# Fitting a minibinder to a DUF4440 domain

A binding site that mixes oily and charged groups poses a chemical problem. Burying nonpolar surface is favorable, but any charge or polar group buried along with it loses its water and needs a new partner. The site on this target, a DUF4440 domain-containing protein from unclassified Hyphomicrobiales, offered such a mixture, with aromatic rings lying among acidic and basic side chains.

Target sequence: MERSLLDCATAEIVERHEFFVRWYTDPSPDGAEFARSETAFDAEFVMVTPDGDAHGHAQVIEFLRGARGSADAGFRIAIEAVEPLWQGEDAILVGYVEAQQRDGLSTRRRSSALFVRSEAAPQGVAWRHLQETWLDMKT

The starting design was a 64-residue minibinder with two helices and a C-terminal loop.

Starting sequence: MTQKEIDKEILKEIGIKHDEVIDRINFLKERGLPGDEEEIERLKAELRRLQREAKRVAKDFRIF

Structure prediction before any mutation:
Amino acid sequence: MERSLLDCATAEIVERHEFFVRWYTDPSPDGAEFARSETAFDAEFVMVTPDGDAHGHAQVIEFLRGARGSADAGFRIAIEAVEPLWQGEDAILVGYVEAQQRDGLSTRRRSSALFVRSEAAPQGVAWRHLQETWLDMKT
Amino acid sequence: MTQKEIDKEILKEIGIKHDEVIDRINFLKERGLPGDEEEIERLKAELRRLQREAKRVAKDFRIF
């Protein structure tokens, strides 16, 4: 039975952020495998961070490789409010909220992510574009 | 060159060195000769040093 694009994208969002937590907090050589993340992102992937900077596939991979073990053990990510925003035959736009705890601070961002169908990707869809905006940080 | 561009280059070099150290540790674990345990522990200390440096550099340059 074929999985829906929404199911594939939801699984990818959750699993990718679980990988980020393991990758950023695991200082040991037996840490999470990195290679699967390289195919999770489409070759034309672009991410726009909340500060407005745009990063391509190579820059994202280089950041991840260098950032291994760079977060405190309390680093946590929770994915909330995953919703389809638009869907085509081979692509889906998904919105979600990402809550992080890092260095004793809590932050939240709203993300819009475009996924395209990809046989090479771990969940059958690859990140094609991600844009993020800070949510209220007054708390 | 901006500070963000400098930090990107530093983090890239850290990633390369980190991979090299892990490759060396894995090689030593596979061959399993007496005495390799001390070198493995020294290499693990180097990983911790690289991770501290990455934490410092990545603090103001975040993608995720």

Every complex described here was modeled, and every binding outcome is a prediction rather than a measurement. Each mutant was built from and compared with the best design so far, called the parent.

## Gly15Asn

Gly15, in the binder's first helix, only grazed the target's Arg65 and Gly66. With asparagine there, the mutant scored far below the parent and could not be placed reliably on the target. Glycine lets helices approach closely, so there may have been no room for a side chain.

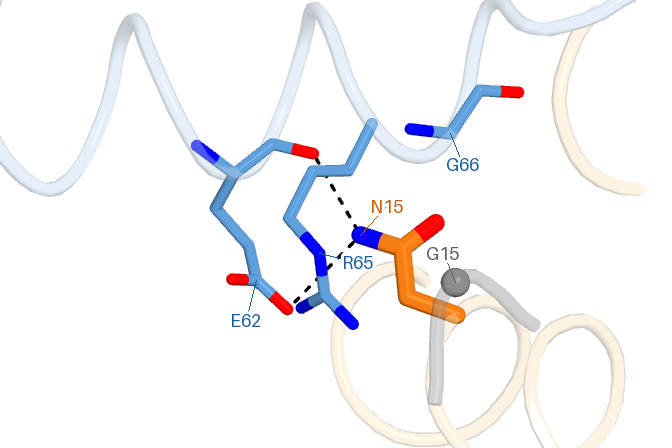
Gly15Asn near the target's Glu62, Arg65 and Gly66, with old side chains in gray, new ones in orange and target residues in blue. The close-ups each come from a single predicted structure, whose polar contacts are dashed; the text goes by what most predictions agree on, which may be fewer bonds.

## Lys55Glu

Lys55, in the binder's second helix, rested against the target's Ser70. Reversing its charge made the predicted affinity much lower, and no dependable binding mode emerged. The target's Asp72 and Asp103 lay nearby and would probably repel a glutamate.

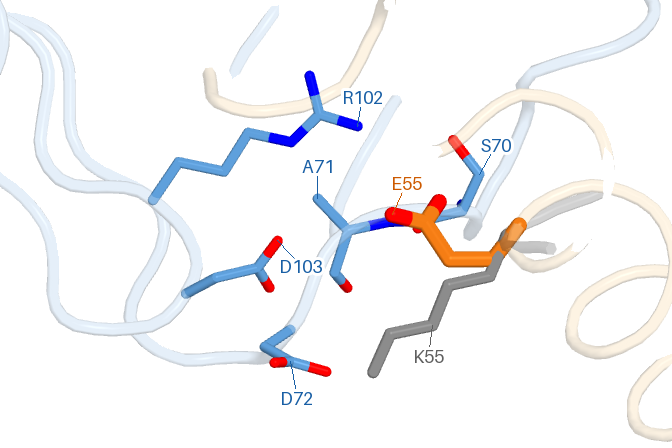
Lys55Glu overlaid on the parent's pose, beside the target's Ser70, Asp72, Arg102 and Asp103.

## Leu11Phe, Asp19Leu and Phe64Tyr

In the parent, Leu11 lay on the target's Phe63 and Gly66, and Asp19 formed a salt bridge with its Arg65. The binder's terminal Phe64 sat in a pocket lined by Phe20, Tyr24, Phe41, Met47, Val60 and Leu64.

The triple mutant scored far below the parent, with its placement uncertain. Crowding at position 11, a lost ion pair or a buried hydroxyl could each have contributed.

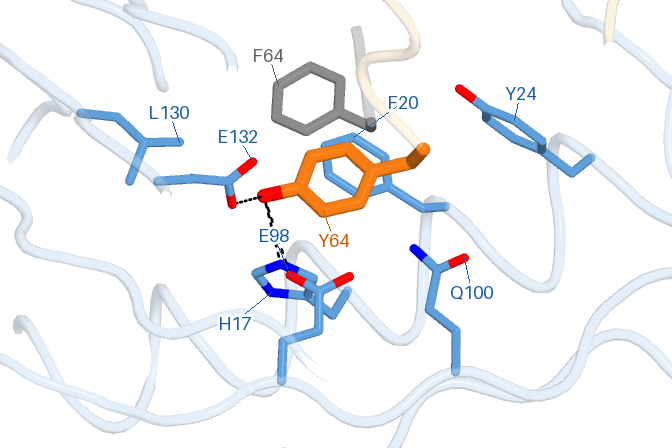
Phe64Tyr among target residues including His17, Phe20, Tyr24 and Leu130.

## Gln51Glu

The second helix's Gln51 touched Pro27 and Gly69 in the target's loops. Predicted affinity was much lower with glutamate, and the model settled on no convincing complex. The two side chains are nearly identical in shape, which suggests that the new charge, close to the target's Asp26, or the loss of a hydrogen-bond donor was responsible.

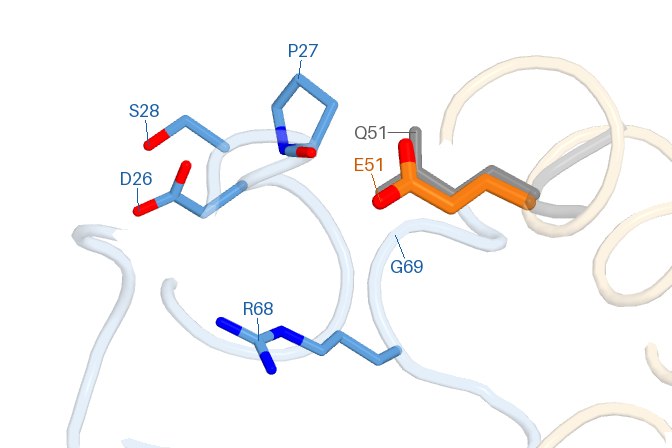
Gln51Glu superimposed on the parent's pose, near the target's Asp26, Pro27, Arg68 and Gly69.

## Ile63Val

Ile63, in the binder's loop, covered the target's Met47, His55, Val60 and Phe63. The valine mutant scored below the parent. Valine kept the same neighbors, although the binder's Phe64 lost contact with the target's Tyr24. Being one carbon smaller, it probably filled this largely nonpolar patch less well.

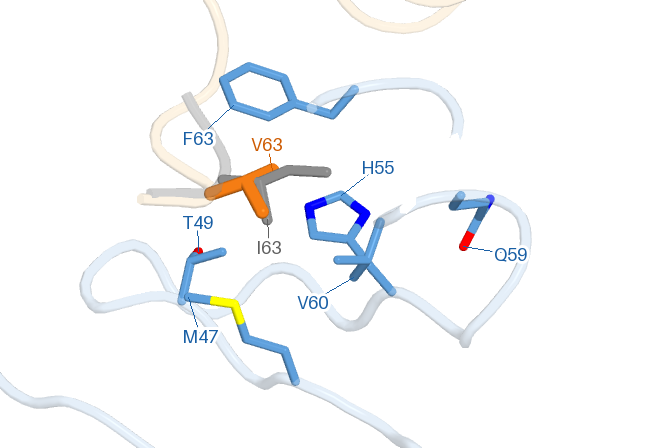
Ile63Val against the target's Met47, His55, Val60 and Phe63.

## Lys12Asn

The first helix's Lys12 lay along the target's Glu62 and formed a salt bridge with it. Asparagine gave a lower predicted affinity. It still touched Glu62, but the ion pair was gone, as was the contact between the binder's Ala58 and the target's Phe63. The missing positive charge was the simplest explanation.

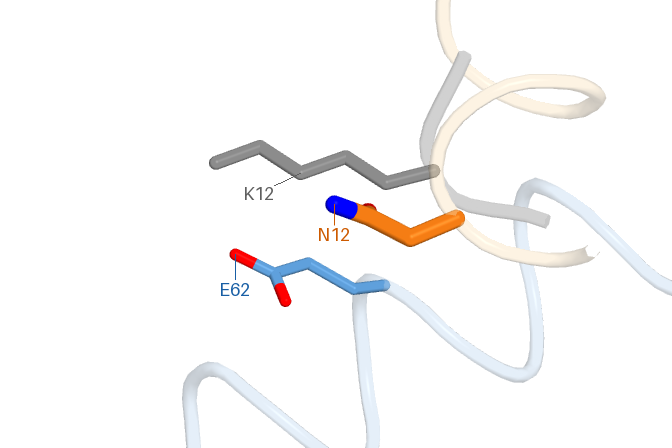
Lys12Asn next to the target's Glu62.

## Arg62Asn

The binder's Arg62, in the loop, pressed against the target's Arg102, bringing like charges together. The asparagine mutant scored above the parent and replaced it.

Asn62 hydrogen-bonded to the target's Asp51, made a backbone hydrogen bond with Arg109 and lay against Trp134. Its neighbors adjusted too. The binder's Ile63 gained a backbone hydrogen bond with the target's Tyr24 and left Met47, while Phe64 gained contact with His17 and a backbone hydrogen bond with Gln100, giving up Tyr24 and Val60. Relieving the repulsion probably let the loop settle more favorably.

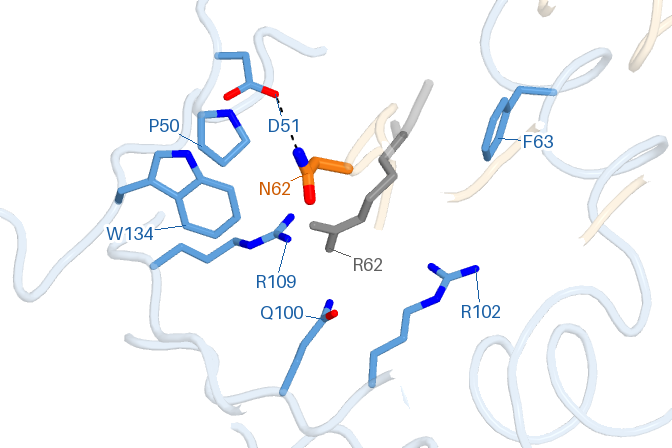
Arg62Asn among the target's Asp51, Arg102, Arg109 and Trp134.

## Lys8Thr, Gly15Leu and Ile63Asn

The binder's Lys8 only brushed the target's His55 and Gln59, and Gly15 lay just by Arg65 and Gly66. Ile63 rested on the target's His55 and Phe63, with a backbone hydrogen bond to Tyr24.

Together these changes gave a far lower predicted affinity and no trustworthy pose. Bulk at position 15 and a polar amide at 63 were both plausible causes, but neither was isolated.

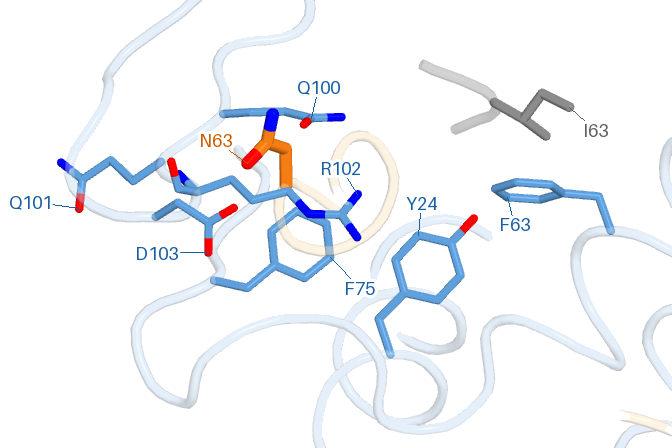
Ile63Asn laid onto the parent's pose, with the target's Tyr24, Phe63, Gln100 and Arg102.

## Asp60Ser

Asp60, late in the binder's second helix, made only glancing contact with the target's Asp51. The serine mutant scored about level with the parent, which was retained. Serine was just as distant from the target, so this position probably contributed little.

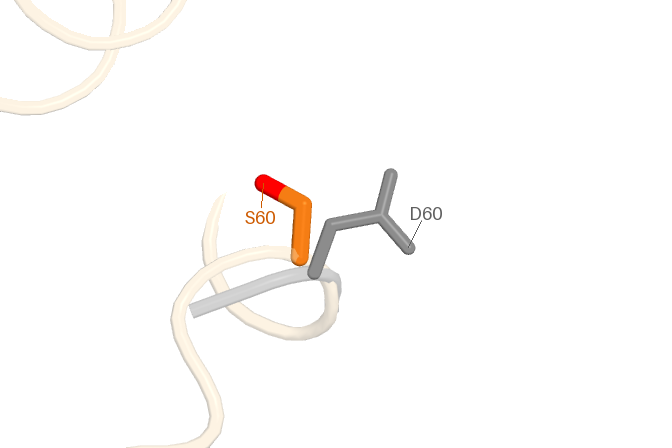
Asp60Ser, with no target residue close enough to be drawn.

## Asp19Met, Lys55Leu and Asn62Gln

In this parent, Asp19 formed salt bridges with the target's Arg65 and Arg68, and Lys55 touched its Ser70. Asn62 engaged the target's Asp51, Arg109 and Trp134.

The mutant scored far below the parent, and its binding mode was unresolved. Two charges had been removed and an amide lengthened at once, so the loss could not be assigned to any one change.

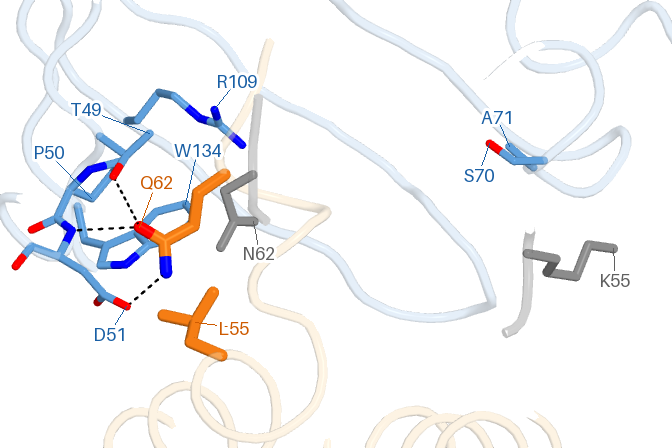
Asn62Gln and Lys55Leu, with the target's Asp51, Ser70, Arg109 and Trp134.

## Lys4His

Near the binder's N-terminus, Lys4 formed a salt bridge with the target's Asp53. Predicted affinity was lower with histidine, which hardly reached that aspartate. Histidine is shorter and mostly uncharged at neutral pH, so it was probably a poor substitute beside this acidic patch.

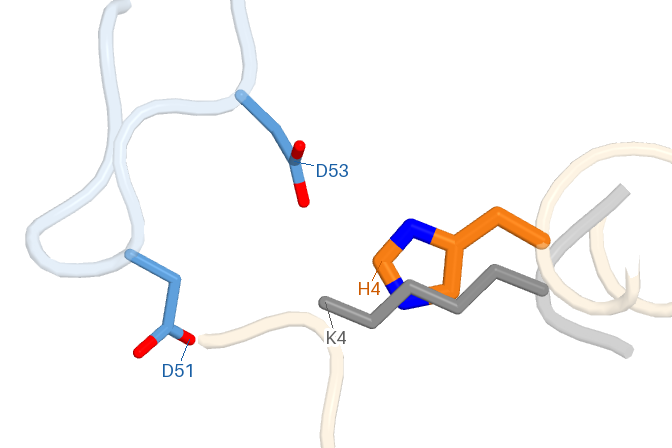
Lys4His near the target's Asp51 and Asp53.

## Gly15Leu, His18Trp and Ile63Thr

The binder's His18 hydrogen-bonded to the backbone of the target's Pro27 and leaned on Arg68. Gly15 still skimmed the target's Arg65 and Gly66, and Ile63 still met its Tyr24, His55 and Phe63.

This combination scored far below the parent and yielded no reliable complex. Two larger side chains on the first helix may have crowded the target, while threonine made position 63 smaller and more polar.

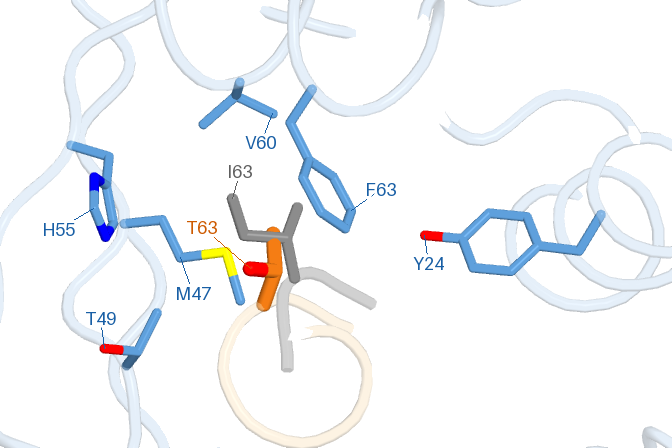
Ile63Thr among the target's Tyr24, Met47, His55, Val60 and Phe63.

## Leu11Ala, Gly15Ala and Ile63Val

These changes trimmed Leu11 and Ile63, both of which touched the target's Phe63, and added a methyl group at Gly15, beside the target's Gly66. Predicted affinity was far lower, and the binder's position was uncertain. Valine alone had already been unfavorable in an earlier parent. Thinner packing and crowding at position 15 may have compounded that effect.

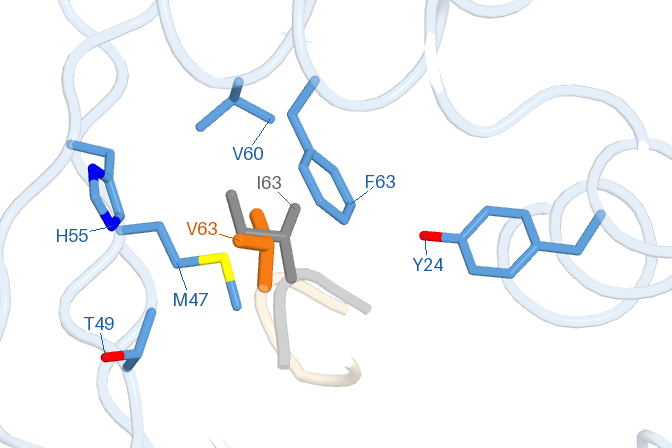
Ile63Val with the target's Tyr24, Met47, His55, Val60 and Phe63.

## His18Gln

Here His18, which touched the target's Arg68 and hydrogen-bonded to the Pro27 backbone, was changed alone. Predicted affinity was higher, and the mutant became the parent.

Gln18 stayed against the target's Arg68 and now hydrogen-bonded to the backbone of Gly66 and Arg68, although the binder's Gln51 lost a hydrogen bond to the Gly69 backbone. A flexible amide probably suited the exposed backbone at the end of the target's helix better than a rigid ring did.

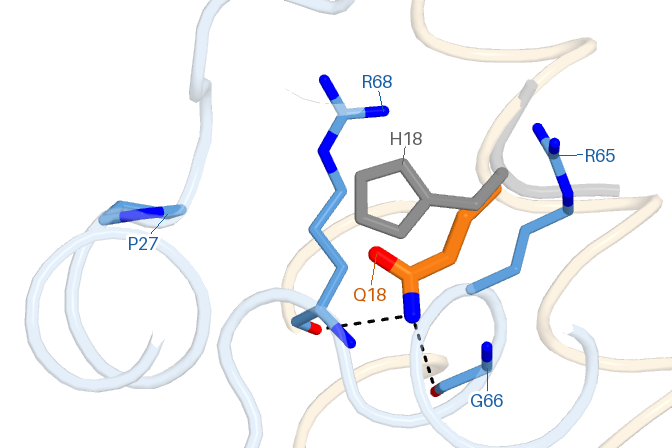
His18Gln beside the target's Pro27, Arg65, Gly66 and Arg68.

## Ile14Phe

Ile14, in the binder's first helix, scarcely reached the target's Gly66. With phenylalanine, the design scored below the parent. The ring found no new partner, and Gln18 lost its hydrogen bond to the target's Arg68 backbone. The added bulk may have disturbed that nearby interaction.

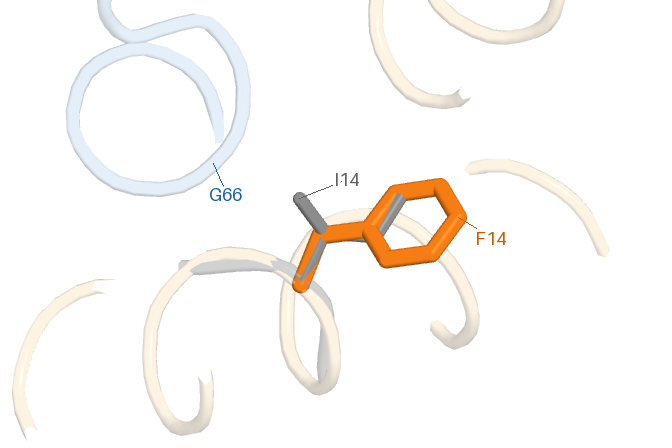
Ile14Phe near the target's Gly66.

## Lys55Arg, Phe61Leu and Ile63Phe

The binder's Lys55 now both touched the target's Ser70 and formed a salt bridge with Asp103. Phe61 and Ile63 rested on the target's Phe63, and Ile63 also met His55 and Tyr24. The triple mutant scored above the parent and was carried forward.

Arg55 kept the lysine's partners and added the target's Asp72, while Leu61 stayed on the target's Phe63. The binder's new Phe63 covered the target's His55, Val60 and Phe63, and its backbone hydrogen bond went to Arg109 instead of Tyr24. Elsewhere, Lys8 came to rest on the target's His55, Asn62 lost its hydrogen bond to Asp51, and Phe64 left His17. Fuller nonpolar packing and arginine's broader reach may both have helped, but no change was tested separately.

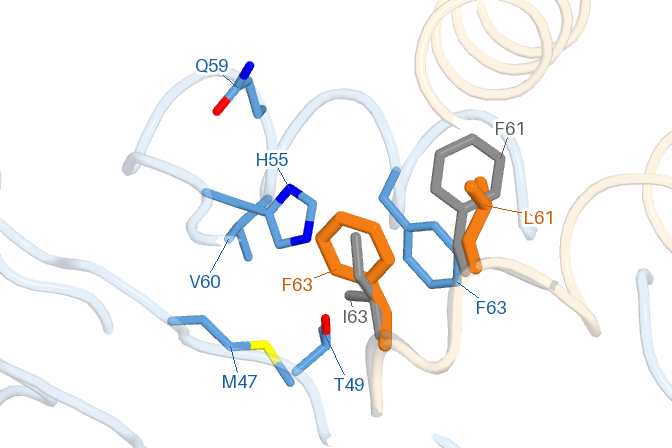
Ile63Phe and Phe61Leu against the target's Met47, His55, Val60 and Phe63.

## Gln51Lys

The binder's Gln51 still lay against the target's Pro27 and Gly69. Lysine there gave a lower predicted affinity, and the parent stood. Lys51 kept only Gly69, while Gln18 lost its hydrogen bond to the target's Gly66 backbone and Asp19 no longer packed against Arg65. Since glutamate had also been unfavorable, this spot probably preferred a neutral amide to either charge.

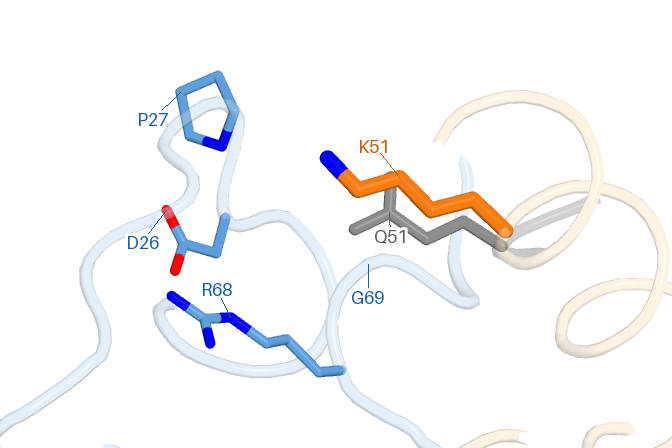
Gln51Lys near the target's Asp26, Pro27, Arg68 and Gly69.

## The final design

The best design carried His18Gln, Lys55Arg, Phe61Leu, Arg62Asn and Ile63Phe. It scored far above the starting design, and its interface was modeled with confidence.

Final sequence: MTQKEIDKEILKEIGIKQDEVIDRINFLKERGLPGDEEEIERLKAELRRLQREARRVAKDLNFF

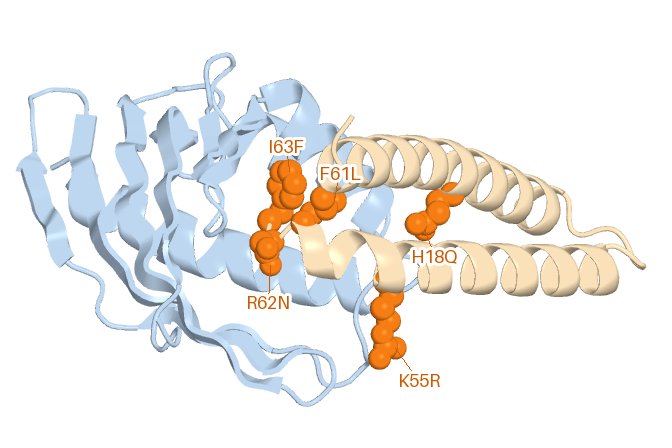
The final complex, with the target in pale blue, the binder in pale orange and the side chains that differ from the start as orange spheres.

## What this target wants from a binder

The predictions favored a nonpolar center. The binder's Phe64 filled the pocket formed by the target's Phe20, Phe41, Phe45, Met47, Val60 and Leu130. Binder residues Leu11, Ala58, Leu61 and Phe63 gathered around the target's Phe63. Position 63 appeared to need a large hydrophobic side chain, since every mutant with a smaller one scored lower.

Around that center, the predictions favored complementary charges: positive at binder positions 4, 12 and 55, facing the target's Asp51 or Asp53, Glu62 and Asp103, respectively. Asp19 paired with the target's Arg65, though it was never changed alone. Neutral amides were preferred at binder positions 18 and 51, against the target's backbone and loops, and asparagine at 62.

The predictions argued against arginine at binder position 62, glutamate at 55, either charge at 51 and extra bulk at 14. They also favored keeping Gly15, as every mutant that replaced it scored far lower, although only asparagine was tested on its own.